Side-chain substitutions in an antibody Fv directed at a Fulvivirga HTH domain-containing protein

Target sequence: MIIGRLLQLEDLIAEKSTGPLEELAEKMEMSIELTKAYIESLEELRDCKIDYSPEYSSFVFKTPC

Starting Fv: VH: QVQLQQSGPRLVRPSQTLSLTCAISGDSVSNGRSEWSWIRQSPSRGLEWLGRTFYNYPWHNYYAVSVKSRITVNPDTSRNQFTLQLNSVTPEDTALYYCARVESGGPGEPDEYYWGQGTLVTVSS VL: QSALTQPASVSGSPGQSITISCTGTSSDFKNVDLASWYQQHPDKAPKVLLYDTSKRPSGVSSRFSGSKSGNTASLTISGLQAEDQADYHCSSIVNIKQEVFGGGTKLTVL

Backbone model:
């Protein structure tokens, strides 16, 4: 189910609660490779870059979108 | 309750465009928690996912690599349906075509699945 | 050639458990991440039994369970019944933009 997992990912990013990639993959119950693909797809869906922030220990949307 | 009703021609000539419609009741094609797909089945290829569309700011489409150059899936909000258009068909496109819906469940709720009844399309001269 | 390999057929007796495997077969489909399983009776549309490897939609019996080990997803049917005689298909999401199916497995209930 693609859109359900994209929405799950978006919520985690908005809450700044993804953790690093390995932790995010565990939270989403997916491989690291599929998790990367979902991040890229969400960037395309929102026309907005997503980068990892060490400050928040989370992937975050880069403003402006 | 959600229902998917398929319609379209059952015979298409080689090199023409195959067009099928999936009419939706009980949900909106623009429901941001729903995905709309086309899948086909043939004896030689088994089940084959063709593409999907969903609305989430804006409309998004994904297509199977094998048909990407020939396929379009179009949602139609005014008629509450989505269509399959497959260009330049050959006898290899003869199959039973299904439309399908997946709705994402909320927290703690399962996803829900619906399939249309299927439309057998023959591509022959 | 299917990107996912399933046995062509399996059989079991009423009351037994059987397992159907689904394995990725190419470098482009190394991981069976989010497997779905479908039951298809003759002349009927497929019915989703499992999604996301092990989750059931509403109304699907708990006799159907799923698991994954490495690049292989498995469907287990416990307490086998005559009406379980059908074709079973697996699928997996690949690179989010693609979905692939296995070749299908015919289950015979003896």
């Amino acid at each position: 189910m693609i859109i359900g997992r994209l929405l799950q990912l978006e919520d985690l990013i908005a809450e700044k609660s993804t953790g690093p990639l390995e932790e995010l993959a565990e939270k989403m119950e997916m491989s690291i490779e599929l998790t990367k693909a979902y991040i890229e797809s969400l960037e395309e869906l929102r026309d907005c870059k997503i980068d990892y922030s060490p400050e928040y220990s989370s992937f975050v949307f880069k403003t402006p979108c | 309750q959600v229902q998917l009703q398929q319609s379209g021609p059952r015979l298409v000539r080689p090199s023409q465009t195959l067009s099928l419609t999936c009419a939706i009741s009980g949900d909106s094609v623009s429901n941001g928690r729903s995905e709309w797909s086309w899948i086909r089945q043939s004896p030689s290829r088994g089940l084959e996912w063709l593409g999907r569309t969903f609305y989430n700011y804006p409309w998004h489409n994904y297509y199977a690599v094998s048909v990407k150059s020939r396929i379009t899936v179009n949602p139609d909000t005014s008629r509450n349906q989505f269509t399959l258009q497959l260009n330049s068909v050959t006898p290899e496109d003869t199959a039973l075509y299904y439309c399908a819906r997946v709705e994402s469940g909320g927290p703690g709720e399962p996803d829900e699945y619906y399939w249309g009844q299927g439309t057998l399309v023959t591509v022959s001269s | 050639q299917s990107a996912l390999t399933q046995p062509a057929s399996v059989s079991g007796s009423p009351g037994q458990s059987i397992t159907i495997s689904c394995t990725g077969t190419s470098s482009d489909f190394k991981n069976v991440d989010l497997a779905s399983w479908y039951q298809q009776h003759p002349d009927k549309a497929p019915k989703v039994l499992l999604y996301d490897t092990s989750k059931r939609p509403s109304g699907v019996s708990s006799r159907f369970s799923g698991s994954k080990s490495g690049n292989t997803a498995s469907l287990t049917i416990s307490g086998l019944q005559a009406e379980d005689q059908a074709d079973y298909h697996c699928s997996s999401i690949v690179n989010i933009k693609q979905e692939v199916f296995g070749g299908g497995t015919k289950l015979t209930v003896l």

The site on this HTH domain-containing protein from Fulvivirga comprised the N-terminal segment, a loop around Ser31 and the helical stretch from Leu34 to Arg46. Antibody residues are marked heavy or light, and numbering runs sequentially along each chain. All structures and changes in binding were predicted by computation, and none was confirmed by measurement. Each variant was built on, and compared with, the best design so far, called the incumbent.

The first substitution was light I96P in CDR-L3, where isoleucine lay against target Ile2, Leu6, Ala37, Tyr38 and Ser41. The variant outperformed the starting design in predicted binding and became the incumbent. Proline kept only target Ala37, Tyr38 and Ser41, while light Asn31 reached target Ser31 and light Ile93 met target Ile2. The ring may have stiffened the loop in a suitable shape.

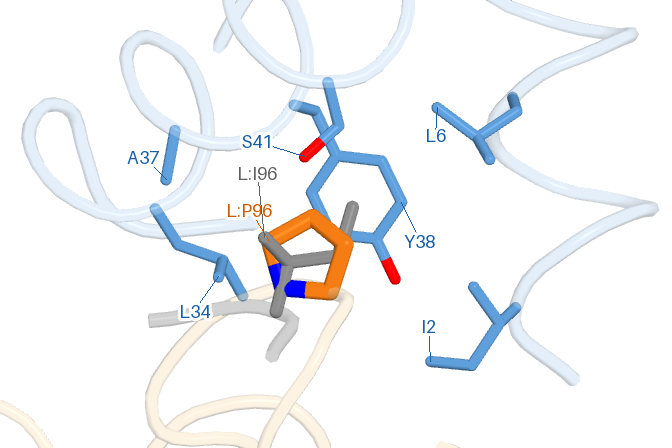
Light I96P, with the old side chain gray, the new one orange and target residues, including Ile2, Ala37, Tyr38 and Ser41, blue. Throughout, dashed lines are the polar contacts of just the one model drawn; the text goes by what most predictions agree on, which may be fewer bonds.

Heavy V102I enlarged a CDR-H3 valine that rested on target Met1. The modelled Fv held on about as tightly as the incumbent, which stayed. Isoleucine also rested on target Met1, so its extra carbon apparently found little to do.

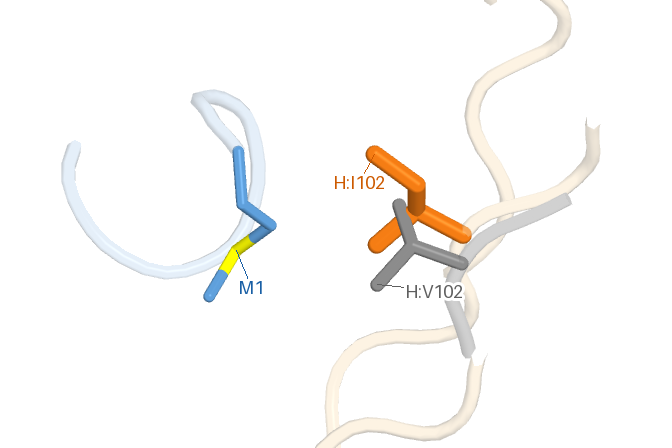
Heavy V102I beside target Met1.

Heavy E103F replaced a glutamate that grazed target Met1, while light P96I removed the proline from target Ala37, Tyr38 and Ser41. The pair gave a weaker predicted binder and was dropped. Phenylalanine also only grazed target Met1, and isoleucine touched target Ile2, Tyr38 and Ser41. Losing proline was a plausible cost, though the two effects were not separated.

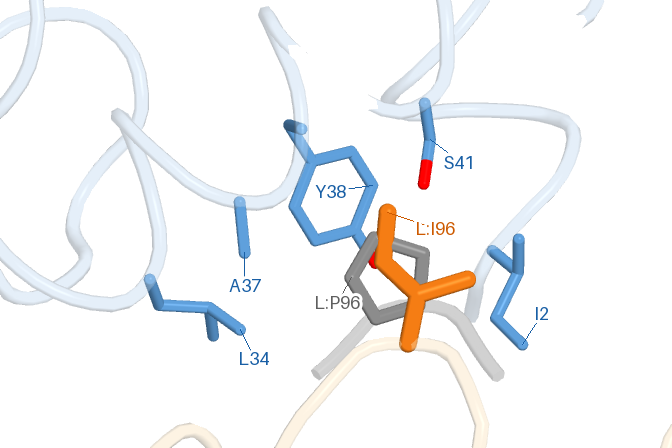
Light P96I among target Ile2, Ala37, Tyr38 and Ser41.

Heavy S34A altered a CDR-H1 serine at the fringe of target Met1. Predicted affinity was neither gained nor lost, and serine was kept. Alanine was equally peripheral, suggesting that the hydroxyl mattered little.

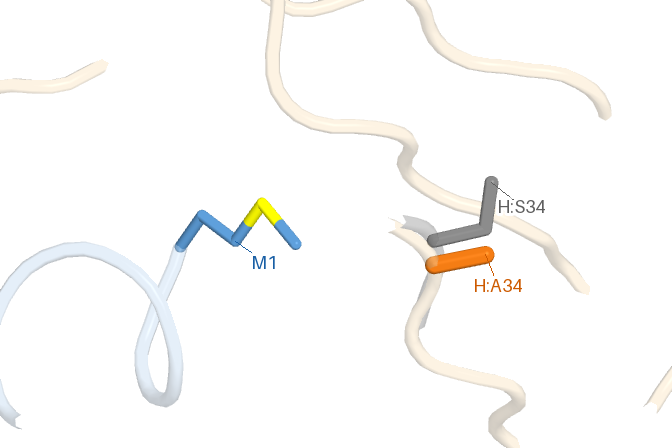
Heavy S34A near target Met1.

Heavy E35F was paired with light P96F. The glutamate had hydrogen-bonded to the backbone of target Ile2 and Ile3, and the proline had sat against the helix around target Tyr38. Set against the incumbent, the variant was far inferior in computed binding and was discarded. It could not be placed reliably on the target, so crowding by either ring remained a conjecture.

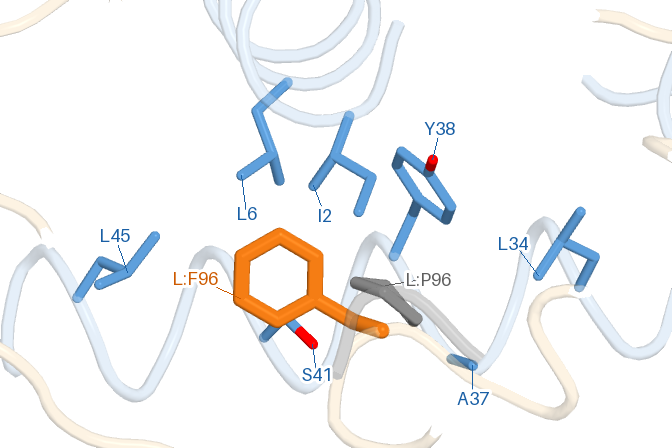
Light P96F with target residues including Ile2, Leu6, Tyr38 and Ser41.

Light D33S and L34F changed neighbors in CDR-L1. The aspartate had hydrogen-bonded to the side chain and backbone of target Ser31, and the leucine had touched target Arg5, Met30 and Leu34. The variant underperformed in predicted binding and was set aside. Phenylalanine added contact with target Glu29, but serine merely brushed target Leu34. The lost hydrogen bonds may have outweighed the added packing.

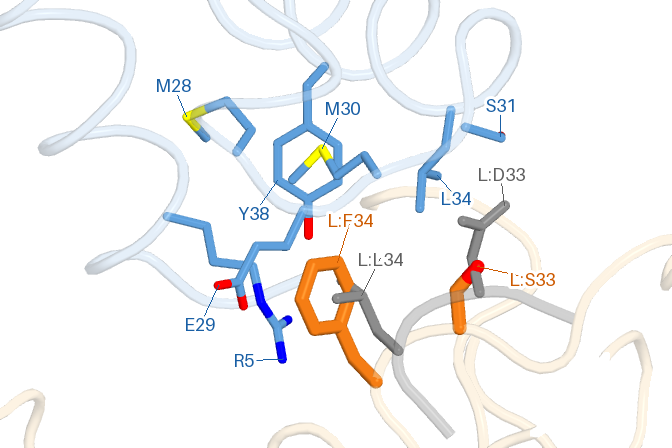
Light D33S and L34F with target Arg5, Glu29, Met30, Ser31 and Leu34.

Heavy N56Y replaced a CDR-H2 asparagine that touched target Ile3 and hydrogen-bonded to target Arg46. The Fv was predicted to hold on more tightly and became the incumbent. Tyrosine lay among target Leu6, Leu7, Leu42, Leu45 and Arg46, hydrogen-bonding to target Glu10 and the Leu6 backbone. The backbone of heavy Tyr57 now bonded to target Arg46. A ring tipped with a hydroxyl probably suited this leucine-rich patch because it covered nonpolar surface while reaching polar partners.

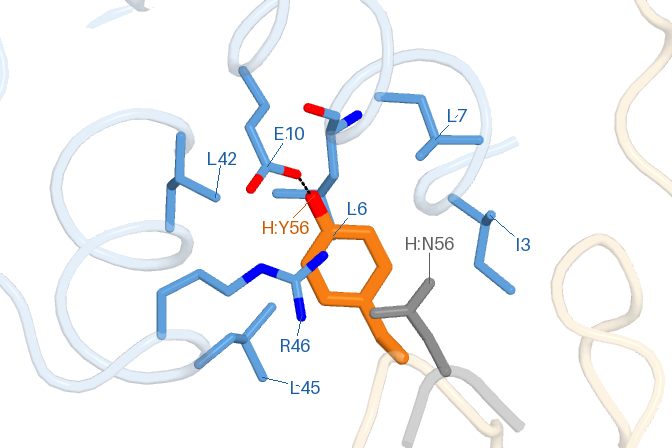
Heavy N56Y among target Leu6, Leu7, Glu10, Leu42, Leu45 and Arg46.

Heavy E35D and light D33R changed two acids, the first bonded to the backbone of target Ile2 and Ile3, the second to target Ser31. The result was a weaker predicted binder, and neither was kept. The shorter heavy Asp35 retained only target Ile2, and light Arg33 found no lasting partner. Either loss could have been responsible.

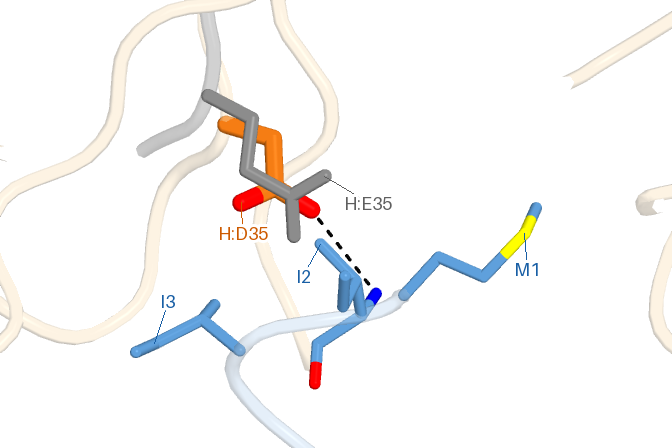
Heavy E35D beside target Met1, Ile2 and Ile3.

Light N95I replaced a CDR-L3 asparagine that skimmed target Leu34 and Ala37. Predicted affinity fell, and asparagine stayed. Isoleucine packed against target Ile2, Leu34 and Tyr38, but heavy Phe54 lost target Ile2 and Leu45. The new packing may have disturbed the fit of the other chain.

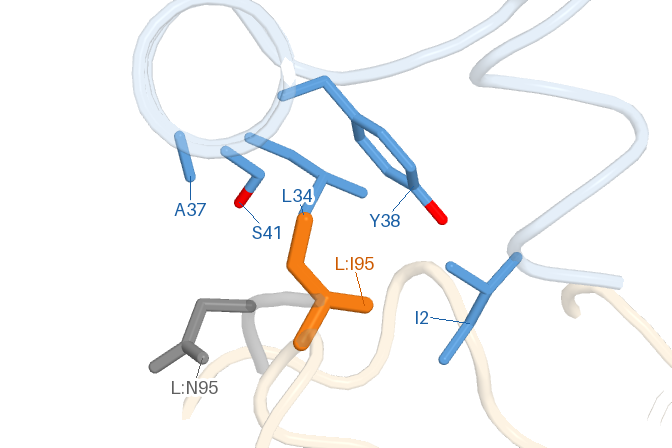
Light N95I among target Ile2, Leu34, Ala37 and Tyr38.

Heavy V102G and E103Y removed the valine resting on target Met1 and a glutamate that by then had no stable target contact. Compared with the incumbent, the variant was superior in computed binding and took its place. Both new residues only grazed target Met1, but heavy Arg33, Arg52 and Ser104 gained contact with target Leu7, Ile2 and Ile3, respectively. Local contacts did not explain the gain. CDR-H3 may have resettled, and neither substitution could be credited alone.

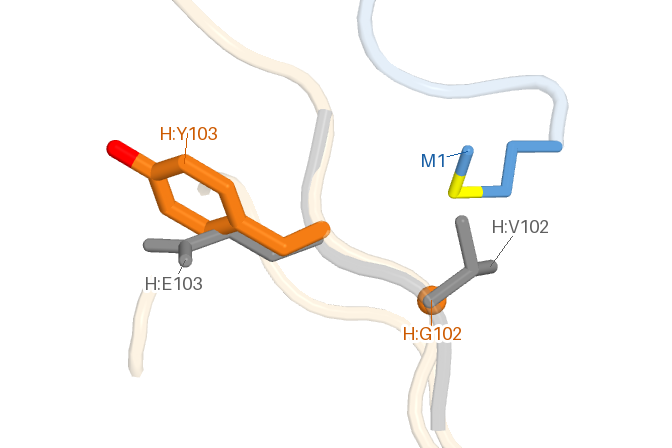
Heavy V102G and E103Y near target Met1.

Heavy E35D was then made alone, shortening the glutamate that bonded to the backbone of target Ile2 and Ile3. Predicted binding paralleled that of the incumbent, which was retained. Aspartate gave up both bonds, while the backbone of heavy Tyr56 gained one to target Arg46. This pointed to light D33R as the likelier liability in the earlier pair, although the background had since changed.

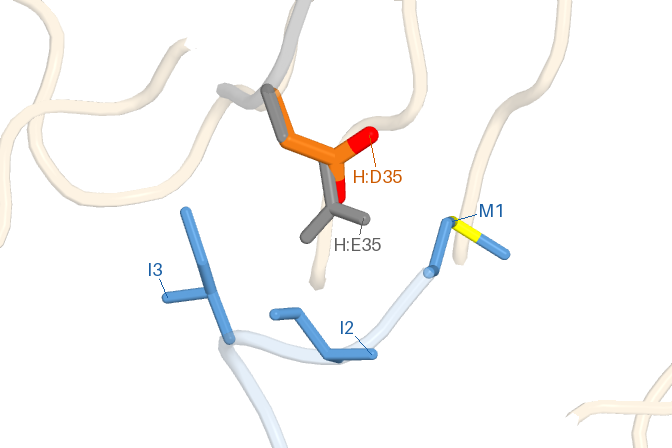
Heavy E35D with target Met1, Ile2 and Ile3.

Heavy Y57A and G102A replaced the tyrosine whose backbone bonded to target Arg46 and the glycine near target Met1. The modelled grip was about as tight as before, and the incumbent stood. Heavy Ala57 kept the backbone bond, which evidently needed no ring, and heavy Ala102 settled against target Met1.

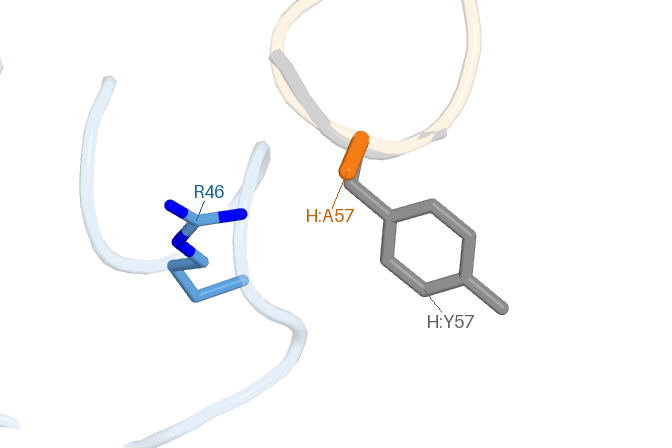
Heavy Y57A beside target Arg46.

Heavy R33S shortened a CDR-H1 arginine lying on target Leu7. It gave a comparable predicted binder and was not adopted. Serine scarcely reached target Ile3 and Leu7, and the heavy chain lost packing on target Ile3. New contacts, including a salt bridge from light Lys55 to target Glu29, may have compensated.

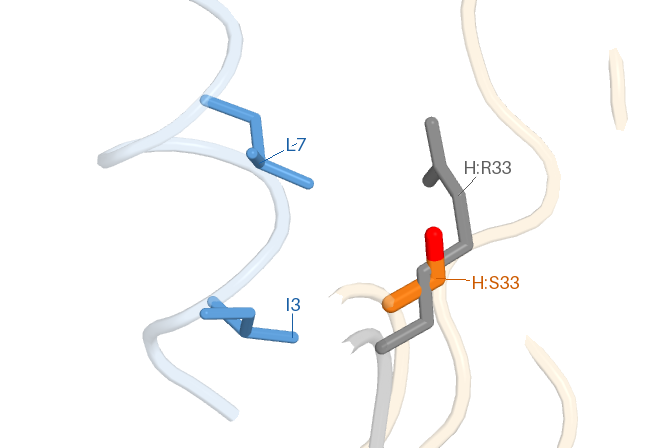
Heavy R33S near target Ile3 and Leu7.

Heavy S104W replaced a serine that touched target Ile3 and hydrogen-bonded to the backbone of target Gly4. Predicted affinity neither rose nor fell appreciably, so serine remained. Tryptophan covered target Met1, Gly4 and Leu7, but the serine's bond disappeared, as did that from heavy Tyr56 to target Leu6. Packing seemed to have been traded evenly for hydrogen bonds.

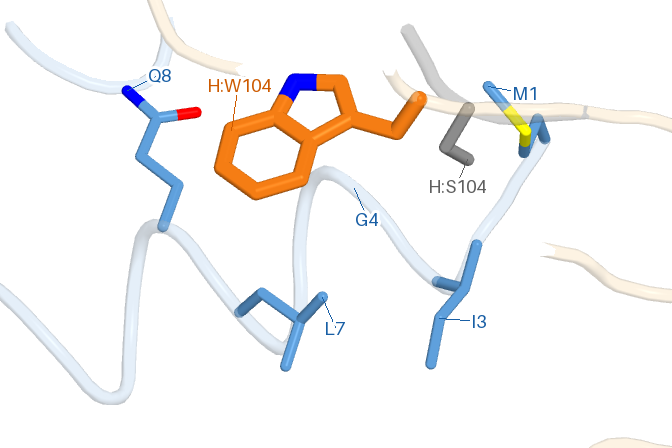
Heavy S104W among target Met1, Ile3, Gly4 and Leu7.

Light L34Q put an amide where leucine had touched target Arg5, Met30 and Leu34. Its computed binding was indistinguishable from that of the incumbent, which was kept. Glutamine retained target Met30 and Leu34 and hydrogen-bonded to target Tyr38 and the Met1 backbone, perhaps just repaying the cost of taking a polar group out of water.

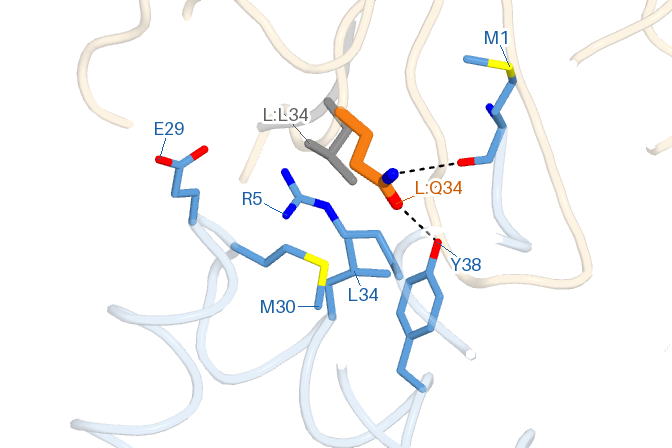
Light L34Q among target Met1, Arg5, Met30, Leu34 and Tyr38.

The best design overall carried light I96P with heavy N56Y, V102G and E103Y. Its predicted binding far exceeded that of the starting Fv, and its interface was modelled with confidence.

Final Fv: VH: QVQLQQSGPRLVRPSQTLSLTCAISGDSVSNGRSEWSWIRQSPSRGLEWLGRTFYYYPWHNYYAVSVKSRITVNPDTSRNQFTLQLNSVTPEDTALYYCARGYSGGPGEPDEYYWGQGTLVTVSS VL: QSALTQPASVSGSPGQSITISCTGTSSDFKNVDLASWYQQHPDKAPKVLLYDTSKRPSGVSSRFSGSKSGNTASLTISGLQAEDQADYHCSSIVNPKQEVFGGGTKLTVL

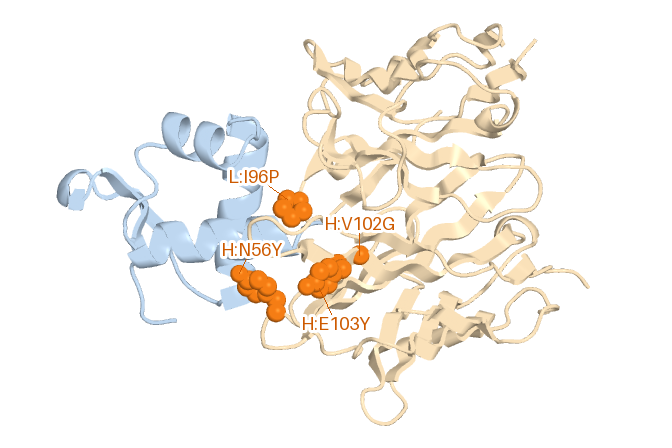
The final complex, with the target pale blue, the Fv pale orange and side chains that differ from the start as orange spheres.

The predictions favored tyrosine at heavy 56, spanning the target's leucine patch and reaching its Glu10, and compact proline at light 96 against the helix around target Tyr38. They also favored heavy Gly102 and Tyr103 as a pair and, less certainly, light Asp33 as a partner for target Ser31. Heavy Phe54 supplied further nonpolar packing, and light Asp52 and Lys97 formed salt bridges with target Arg5 and Glu44, though none of these was varied. Heavy 35 accepted either acid, light 34 took leucine or glutamine, and heavy 33, 34, 57 and 104 tolerated the replacements tried. The predictions argued against isoleucine at light 95 or 96, the pairs that removed light Asp33, and above all phenylalanines placed together at heavy 35 and light 96. Extra nonpolar contact did not reliably improve modelled binding when existing interactions were lost alongside it.